# Shaping a minibinder against a SnoaL-like protein

The target is a SnoaL-like domain-containing protein from Mycobacteriales. Its binding site combines helices, strands and loops, offering both hydrophobic and charged side chains to a 75-residue minibinder.

Target sequence: MSQLEIAPEAVAQTVAKWWFHYDEWTPDVLRAMATDDFHFVCRSDTGATDYEDFIRADLNGVDAVMAWQEAHRKDSPYPLRHNGTNVFVTGFDGTETTFSSYIFVTKIVDGKPFNLSSGIVRGAIRAGVDGAPRLSELEVVLDTRDSVRYADRSAGASVGVGDDHGAHG

Starting binder: DRKLEFFKILARIFQDEELEKEVEKLENKDEVSEEDVKEFFKILSKNTFVSITYEAFLRKAKTGDIKDFLRHVFI

Structure prediction before any mutation:
Amino acid sequence: MSQLEIAPEAVAQTVAKWWFHYDEWTPDVLRAMATDDFHFVCRSDTGATDYEDFIRADLNGVDAVMAWQEAHRKDSPYPLRHNGTNVFVTGFDGTETTFSSYIFVTKIVDGKPFNLSSGIVRGAIRAGVDGAPRLSELEVVLDTRDSVRYADRSAGASVGVGDDHGAHG
Amino acid sequence: DRKLEFFKILARIFQDEELEKEVEKLENKDEVSEEDVKEFFKILSKNTFVSITYEAFLRKAKTGDIKDFLRHVFI
Repeated sequence: MSQLEIAPEAVAQTVAKWWFHYDEWTPDVLRAMATDDFHFVCRSDTGATDYEDFIRADLNGVDAVMAWQEAHRKDSPYPLRHNGTNVFVTGFDGTETTFSSYIFVTKIVDGKPFNLSSGIVRGAIRAGVDGAPRLSELEVVLDTRDSVRYADRSAGASVGVGDDHGAHG
Repeated sequence: DRKLEFFKILARIFQDEELEKEVEKLENKDEVSEEDVKEFFKILSKNTFVSITYEAFLRKAKTGDIKDFLRHVFI
């Protein structure tokens, strides 16, 4: 199978379509946008709470990921919007194109939009047999600690260490 | 009561004084009623980083499954 590098515009489009179809819950489209071995991670490793390990997801295989996503979407309010932004390509290893982005999540509270979280998304995309981009990896790392001065960003923080855990379950 | 243990864990996770006070009130009771769950959820919902419906919260409180609830924090 051709292992084409995915153009930056197609990477950005894939990330945008993933979150849109997740939020509007079109599972046939989501499944078609992922590889069979899709790896999904959601975590926070800030050290802000003793219970951070309880909020961790690390799932391998599109069936397991879709089941988790369905449970999350169905029990979440609507609208709940996942906004992937600042998407850029980080590399290509001969098989997969990797990317990073920011994410922020919004809901409506008392008739007004509210930003409930922020984070960094990392992932990977492969070309399918039909040439269409498919997500093979999606990692959401959530910001849960109060913002500090940039000079103090590493004090007691696991931000850089969290990257070491992110690729596999 | 499975609901009370569930609430204790949530109050610790969020380090929220109002939730902790609500847990203290409930510790004096023999069991947590559905109206107690509704009151706890009202207080919890002031933490706007949680994205869950009340009906889903009630089901998760009945099961006590913390990890099932935690998928609704920040995401």

Every structure and outcome here is an in silico prediction, not a measurement. Each variant is built on the running best, initially the starting binder, and compared with it.

## The binder's helices and loops

Is p.Arg12Ile/p.Thr48Ile/p.Val50Trp worth synthesizing for tighter binding?

Result: No, it is predicted to bind far worse. Binder Arg12 hydrogen-bonds to target Tyr51, which isoleucine's side chain cannot do. Binder Thr48 and Val50 make backbone hydrogen bonds to target Lys107, which bulkier residues might disturb. The variant has no reliable pose, so these explanations are inferences.

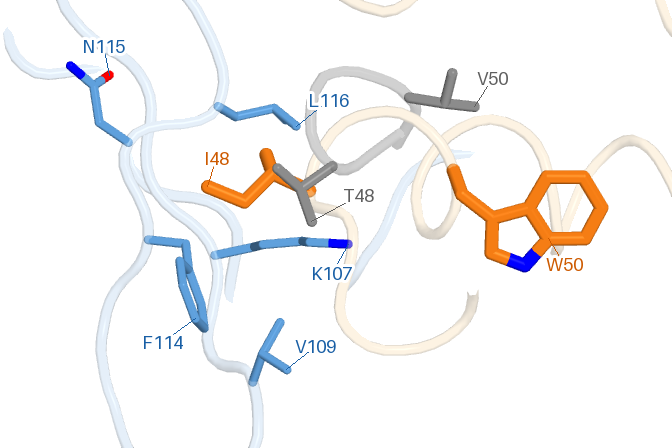
Binder edits p.Thr48Ile/p.Val50Trp near target Lys107 and Phe114, with old side chains gray, new ones orange and target residues blue. Throughout, dashed lines are the polar contacts of just the one model drawn; the text goes by what most predictions agree on, which may be fewer bonds.

How does p.Ala56Met/p.Phe74Leu alter the interaction?

Result: The predicted interaction is greatly diminished, with no dependable pose. Binder Ala56 sits against target Asp75, where methionine may not fit. Binder Phe74 lies on target Ser117, Leu142 and Thr144, a surface leucine may cover less well.

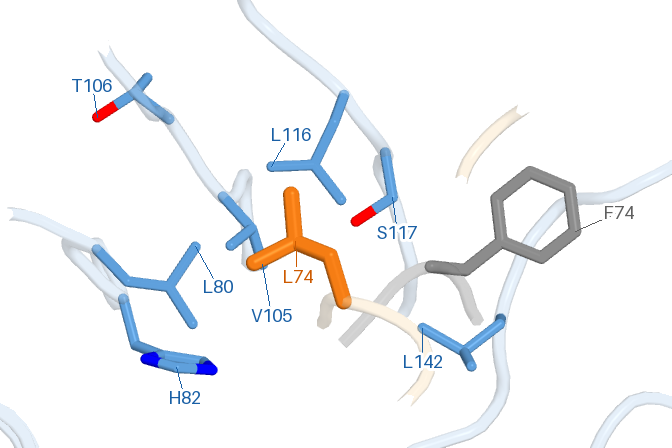
Binder p.Phe74Leu, overlaid on the earlier pose, near target Ser117 and Leu142.

Does p.His72Leu/p.Phe74Ile strengthen binding?

Result: No, predicted binding gets much weaker, and the binder's placement is uncertain. Binder His72 rests against the target's own His72 and hydrogen-bonds to target Ser76. Leucine cannot supply that bond, and isoleucine removes the neighbouring aromatic ring.

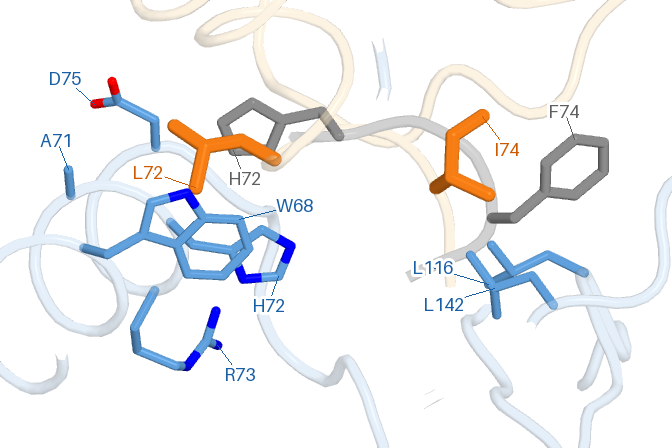
Binder p.His72Leu/p.Phe74Ile, overlaid on the earlier pose, near target His72, Asp75 and Leu142.

How should p.Ser51Thr/p.Lys60Leu/p.Leu70Val rank against the running best?

Result: Far below it in predicted binding, without a trustworthy pose. Binder Ser51 touches target Pro77 and Leu80, and binder Leu70 touches target Phe54. The clearest chemical loss is binder Lys60's salt bridge to target Asp75, though any of the edits could be responsible.

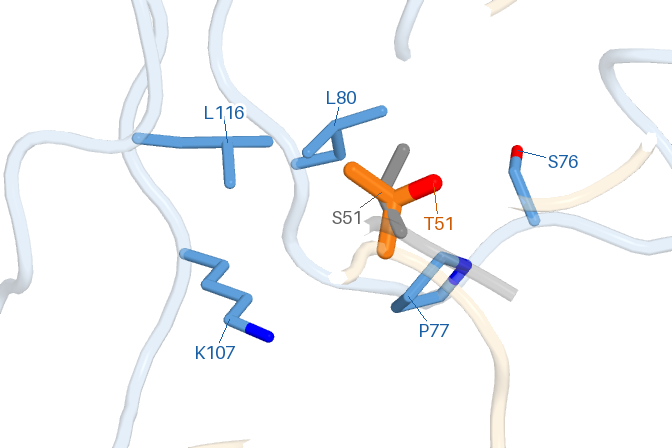
Binder p.Ser51Thr near target Pro77 and Leu80.

Is p.Arg59Tyr/p.Lys60Tyr worth making?

Result: No, it is expected to bind far worse and finds no convincing pose. Both original residues, in the binder's fourth helix, form salt bridges with target Asp75. Tyrosines plausibly leave that carboxylate without a compensating charge.

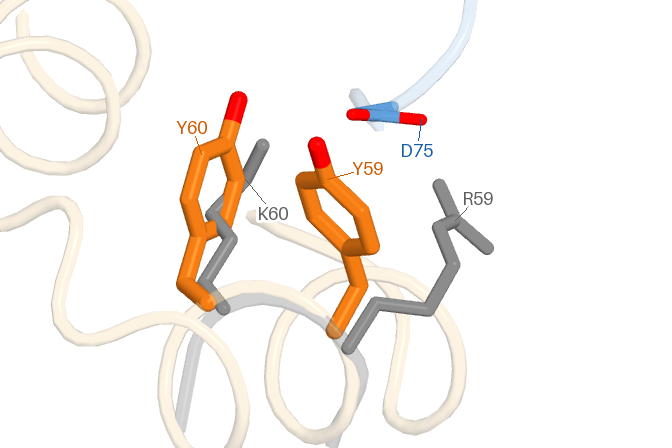
Binder p.Arg59Tyr/p.Lys60Tyr, overlaid on the earlier pose, beside target Asp75.

What does p.Arg12Met/p.Ser51Leu/p.Arg71Trp do to the interaction?

Result: It sharply diminishes the modelled interaction, leaving the pose unresolved. Binder Arg71, in the fifth helix, lies along target Trp68, Ala71 and His72 and hydrogen-bonds to the Trp68 backbone. Rigid tryptophan may fit poorly there. The other edits remove the side-chain bond to target Tyr51 and add bulk beside target Pro77.

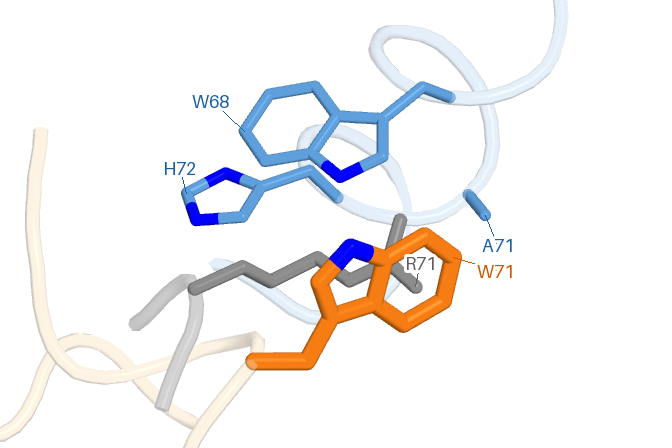
Binder p.Arg71Trp near target Trp68, Ala71 and His72.

Does p.Ile52Arg/p.Arg71Asn/p.His72Tyr tighten binding?

Result: No, computed binding is far weaker, with no credible placement. Binder Ile52 only grazes target Asp75 and Pro77, so it has little contact to lose. Asparagine may be too short to lie along target Trp68, and tyrosine too long to keep the bond to target Ser76.

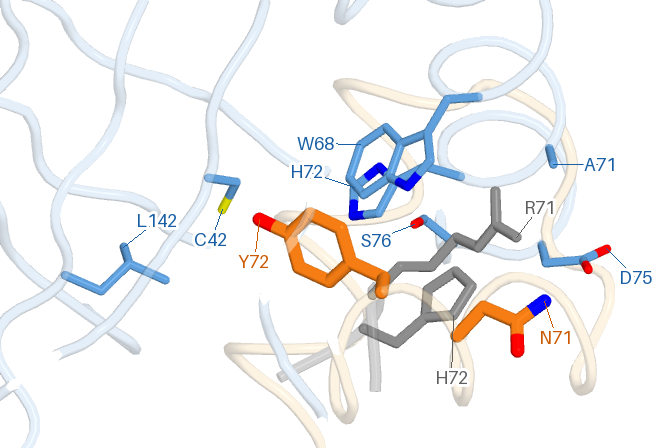
Binder p.Arg71Asn/p.His72Tyr, overlaid on the earlier pose, near target Trp68, His72 and Ser76.

Where does p.Thr53Phe/p.Arg59His/p.Arg71Thr rank?

Result: Far below the running best in predicted binding, with an uncertain pose. Binder Thr53 pairs backbone to backbone with target Asp75, beside Pro77, where phenylalanine may be crowded. Mostly neutral histidine is a poor substitute in the Asp75 salt bridge, and threonine lacks Arg71's reach.

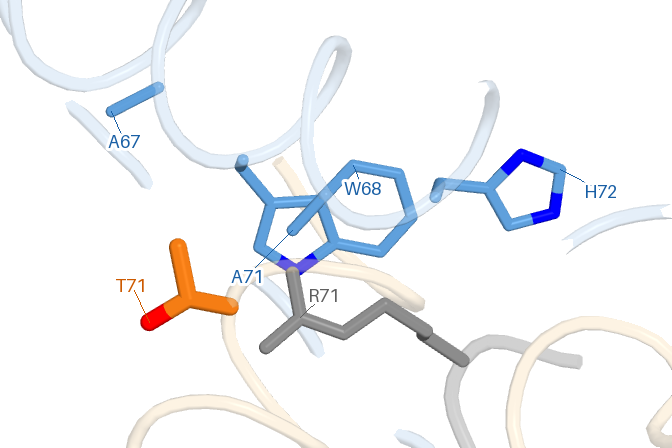
Binder p.Arg71Thr, overlaid on the earlier pose, near target Trp68, Ala71 and His72.

## The binder's tail and nearby positions

Is p.Ile52Val/p.Val73Ile/p.Ile75Val worth synthesizing?

Result: No, predicted binding is far worse, and no reliable pose emerges. Binder Ile52 and Val73 make only marginal contact, while terminal Ile75 nestles against target Cys42, His82 and Leu142. Valine may underfill that pocket, but the contacts do not explain so large a loss from such mild edits.

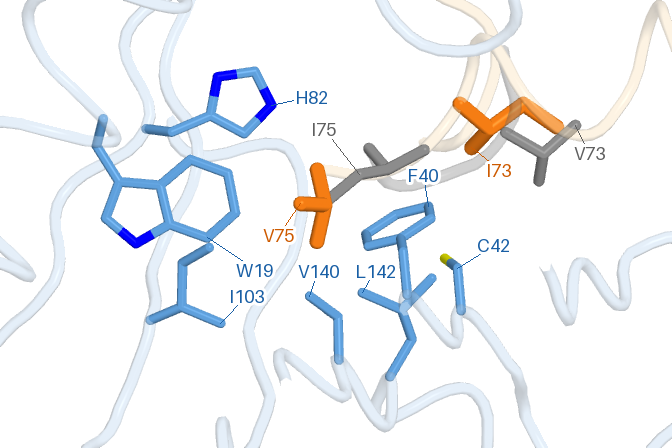
Binder p.Val73Ile/p.Ile75Val, overlaid on the earlier pose, near target Cys42, His82 and Leu142.

How does p.Ser51Gln/p.His72Phe change the interaction?

Result: The predicted interaction is much diminished, and the pose is in doubt. Phenylalanine keeps a ring at binder position 72 but cannot hydrogen-bond to target Ser76. Glutamine may also be too large beside target Pro77 and Leu80.

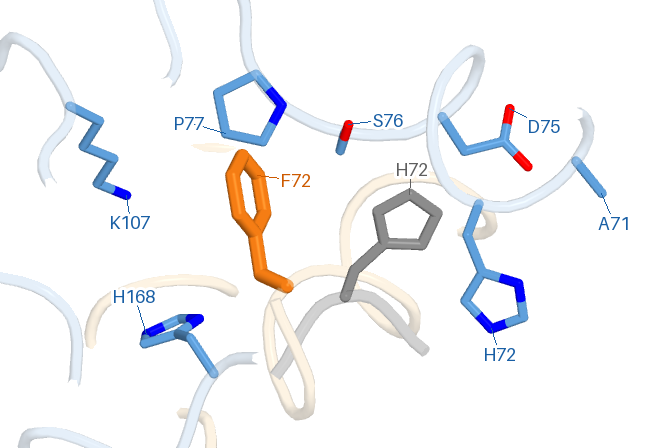
Binder p.His72Phe near target His72, Asp75 and Ser76.

Does p.Val50Thr/p.Leu70Gly strengthen binding?

Result: Yes, predicted binding is stronger, and this variant becomes the running best. Binder Thr50 keeps the backbone bond to target Lys107. Gly70 only brushes target Phe54 and Ile55, but binder Phe69 now packs against Phe54. Binder Thr48 loses its contacts with target Lys107 and Phe114, while binder Phe49 settles on target Phe114 and Leu116.

Removing leucine may let the binder reseat and bring its aromatic rings to bear, although neither edit is tested alone.

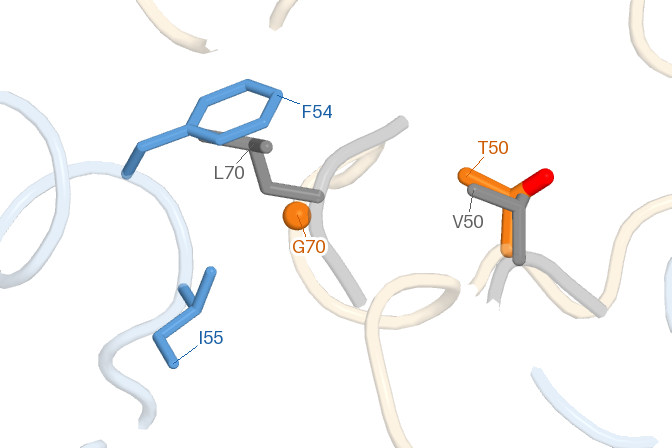
Binder p.Val50Thr/p.Leu70Gly, shown with target Phe54 and Ile55.

How should p.Val73Lys/p.Ile75Tyr rank against the running best?

Result: Far below it in predicted binding, with no dependable pose. Binder Val73 now rests on target Ile55, an unwelcoming neighbour for a charge. Tyrosine would bring a hydroxyl into the pocket by target Cys42 and Leu142, possibly without a partner.

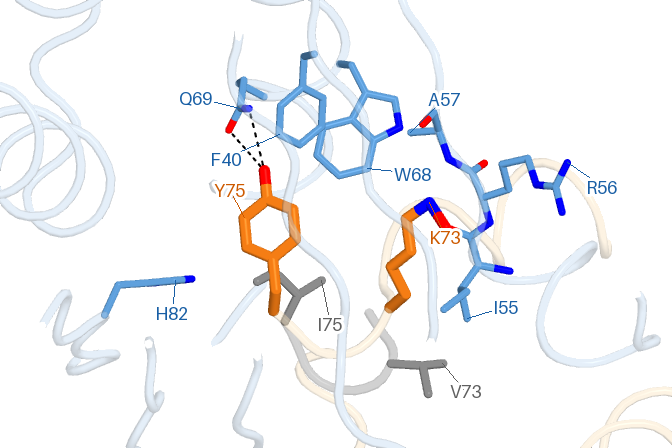
Binder p.Val73Lys/p.Ile75Tyr near target Phe40, Ile55 and His82.

Is p.Ile66Trp/p.Arg71Lys/p.Ile75Phe worth making?

Result: Yes, it is predicted to bind better and becomes the running best, retaining Thr50 and Gly70. Binder Trp66 contacts target Phe54, as isoleucine did. Binder Lys71 gives up the bond to target Trp68's backbone and the contact with Ala71, but still lies along Trp68 and His72.

Binder Phe75 leaves target Leu142, keeps Cys42 and His82, and now also packs against Trp19, Phe40, Trp68, His72 and Val140. Its backbone adds a hydrogen bond to target His82. Filling this aromatic-rich pocket is a plausible source of the gain, though the edits are not separated.

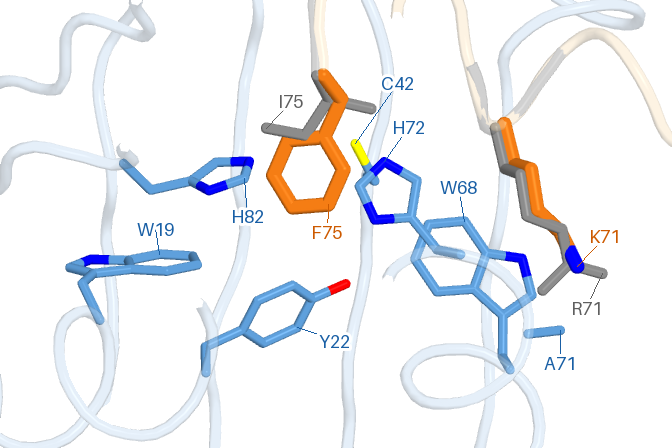
Binder p.Arg71Lys/p.Ile75Phe near target Trp19, Cys42, Trp68 and His82.

What effect does p.Thr53Lys/p.Trp66Phe/p.Lys71Leu have on the interaction?

Result: The modelled interaction is greatly diminished, without a convincing pose. Lysine may disturb binder Thr53's backbone pairing with target Asp75. Phenylalanine offers target Phe54 a smaller ring, and leucine lacks lysine's length and charge beside target Trp68 and His72.

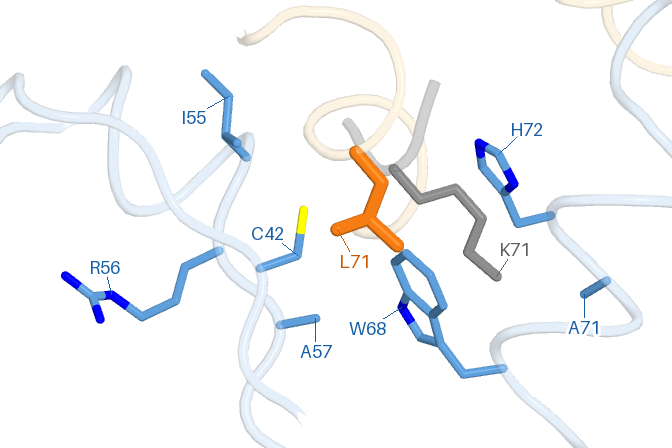
Binder p.Lys71Leu, overlaid on the earlier pose, near target Trp68 and His72.

Does p.Ile52Val/p.Phe74Leu/p.Phe75His improve binding?

Result: No, predicted binding is far weaker, and the placement is unreliable. Binder Ile52 remains peripheral. Leucine removes the ring that binder Phe74 lays on target Tyr51, Ser117, Leu142 and Thr144. Histidine is smaller and more polar than Phe75, so it probably suits the pocket less well.

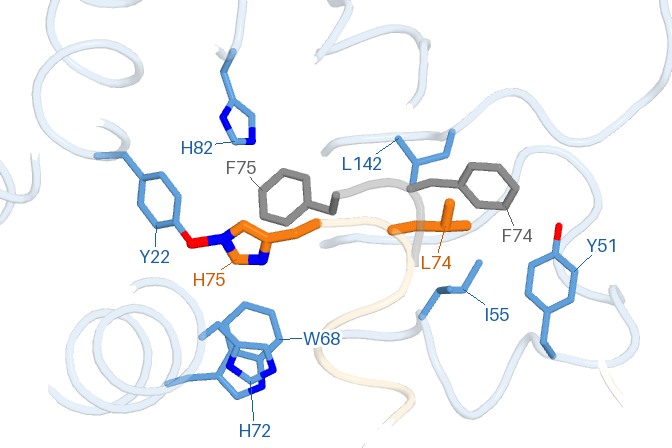
Binder p.Phe74Leu/p.Phe75His near target Tyr51, Trp68, His82 and Leu142.

## The whole interface

The best design carries p.Val50Thr/p.Ile66Trp/p.Leu70Gly/p.Arg71Lys/p.Ile75Phe. It is predicted to bind far better than the starting binder, with a confidently modelled interface.

Final binder: DRKLEFFKILARIFQDEELEKEVEKLENKDEVSEEDVKEFFKILSKNTFTSITYEAFLRKAKTGDWKDFGKHVFF

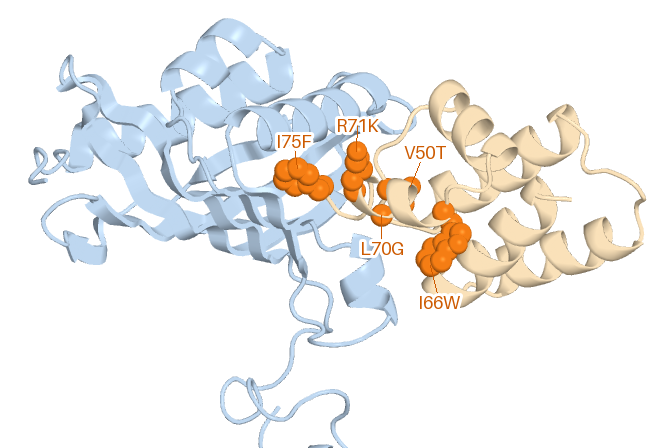
The final complex, with the target pale blue, the binder pale orange and side chains that differ from the start as orange spheres.

Because every variant combines edits, preferences at single positions are inferences. The predictions favor a hydrophobic binder tail: Phe75 in the pocket around target Trp19, Phe40 and Trp68, Phe74 on target Leu142, and Val73 on target Ile55. They also favor binder Phe49 on target Phe114 and Leu116, and binder Trp66 and Phe69 around target Phe54, with glycine at binder position 70.

On the polar side, they favor binder Arg59 and Lys60 paired with target Asp75, binder His72 bonded to target Ser76, and a long, basic side chain at binder position 71. Compact residues at binder positions 50, 51 and 53 accompany backbone bonds to target Lys107, Ser76 and Asp75.

The predictions argue against adding bulk to that loop, removing the charges facing target Asp75, replacing binder His72 or Phe74, or putting a small or polar side chain at binder position 75.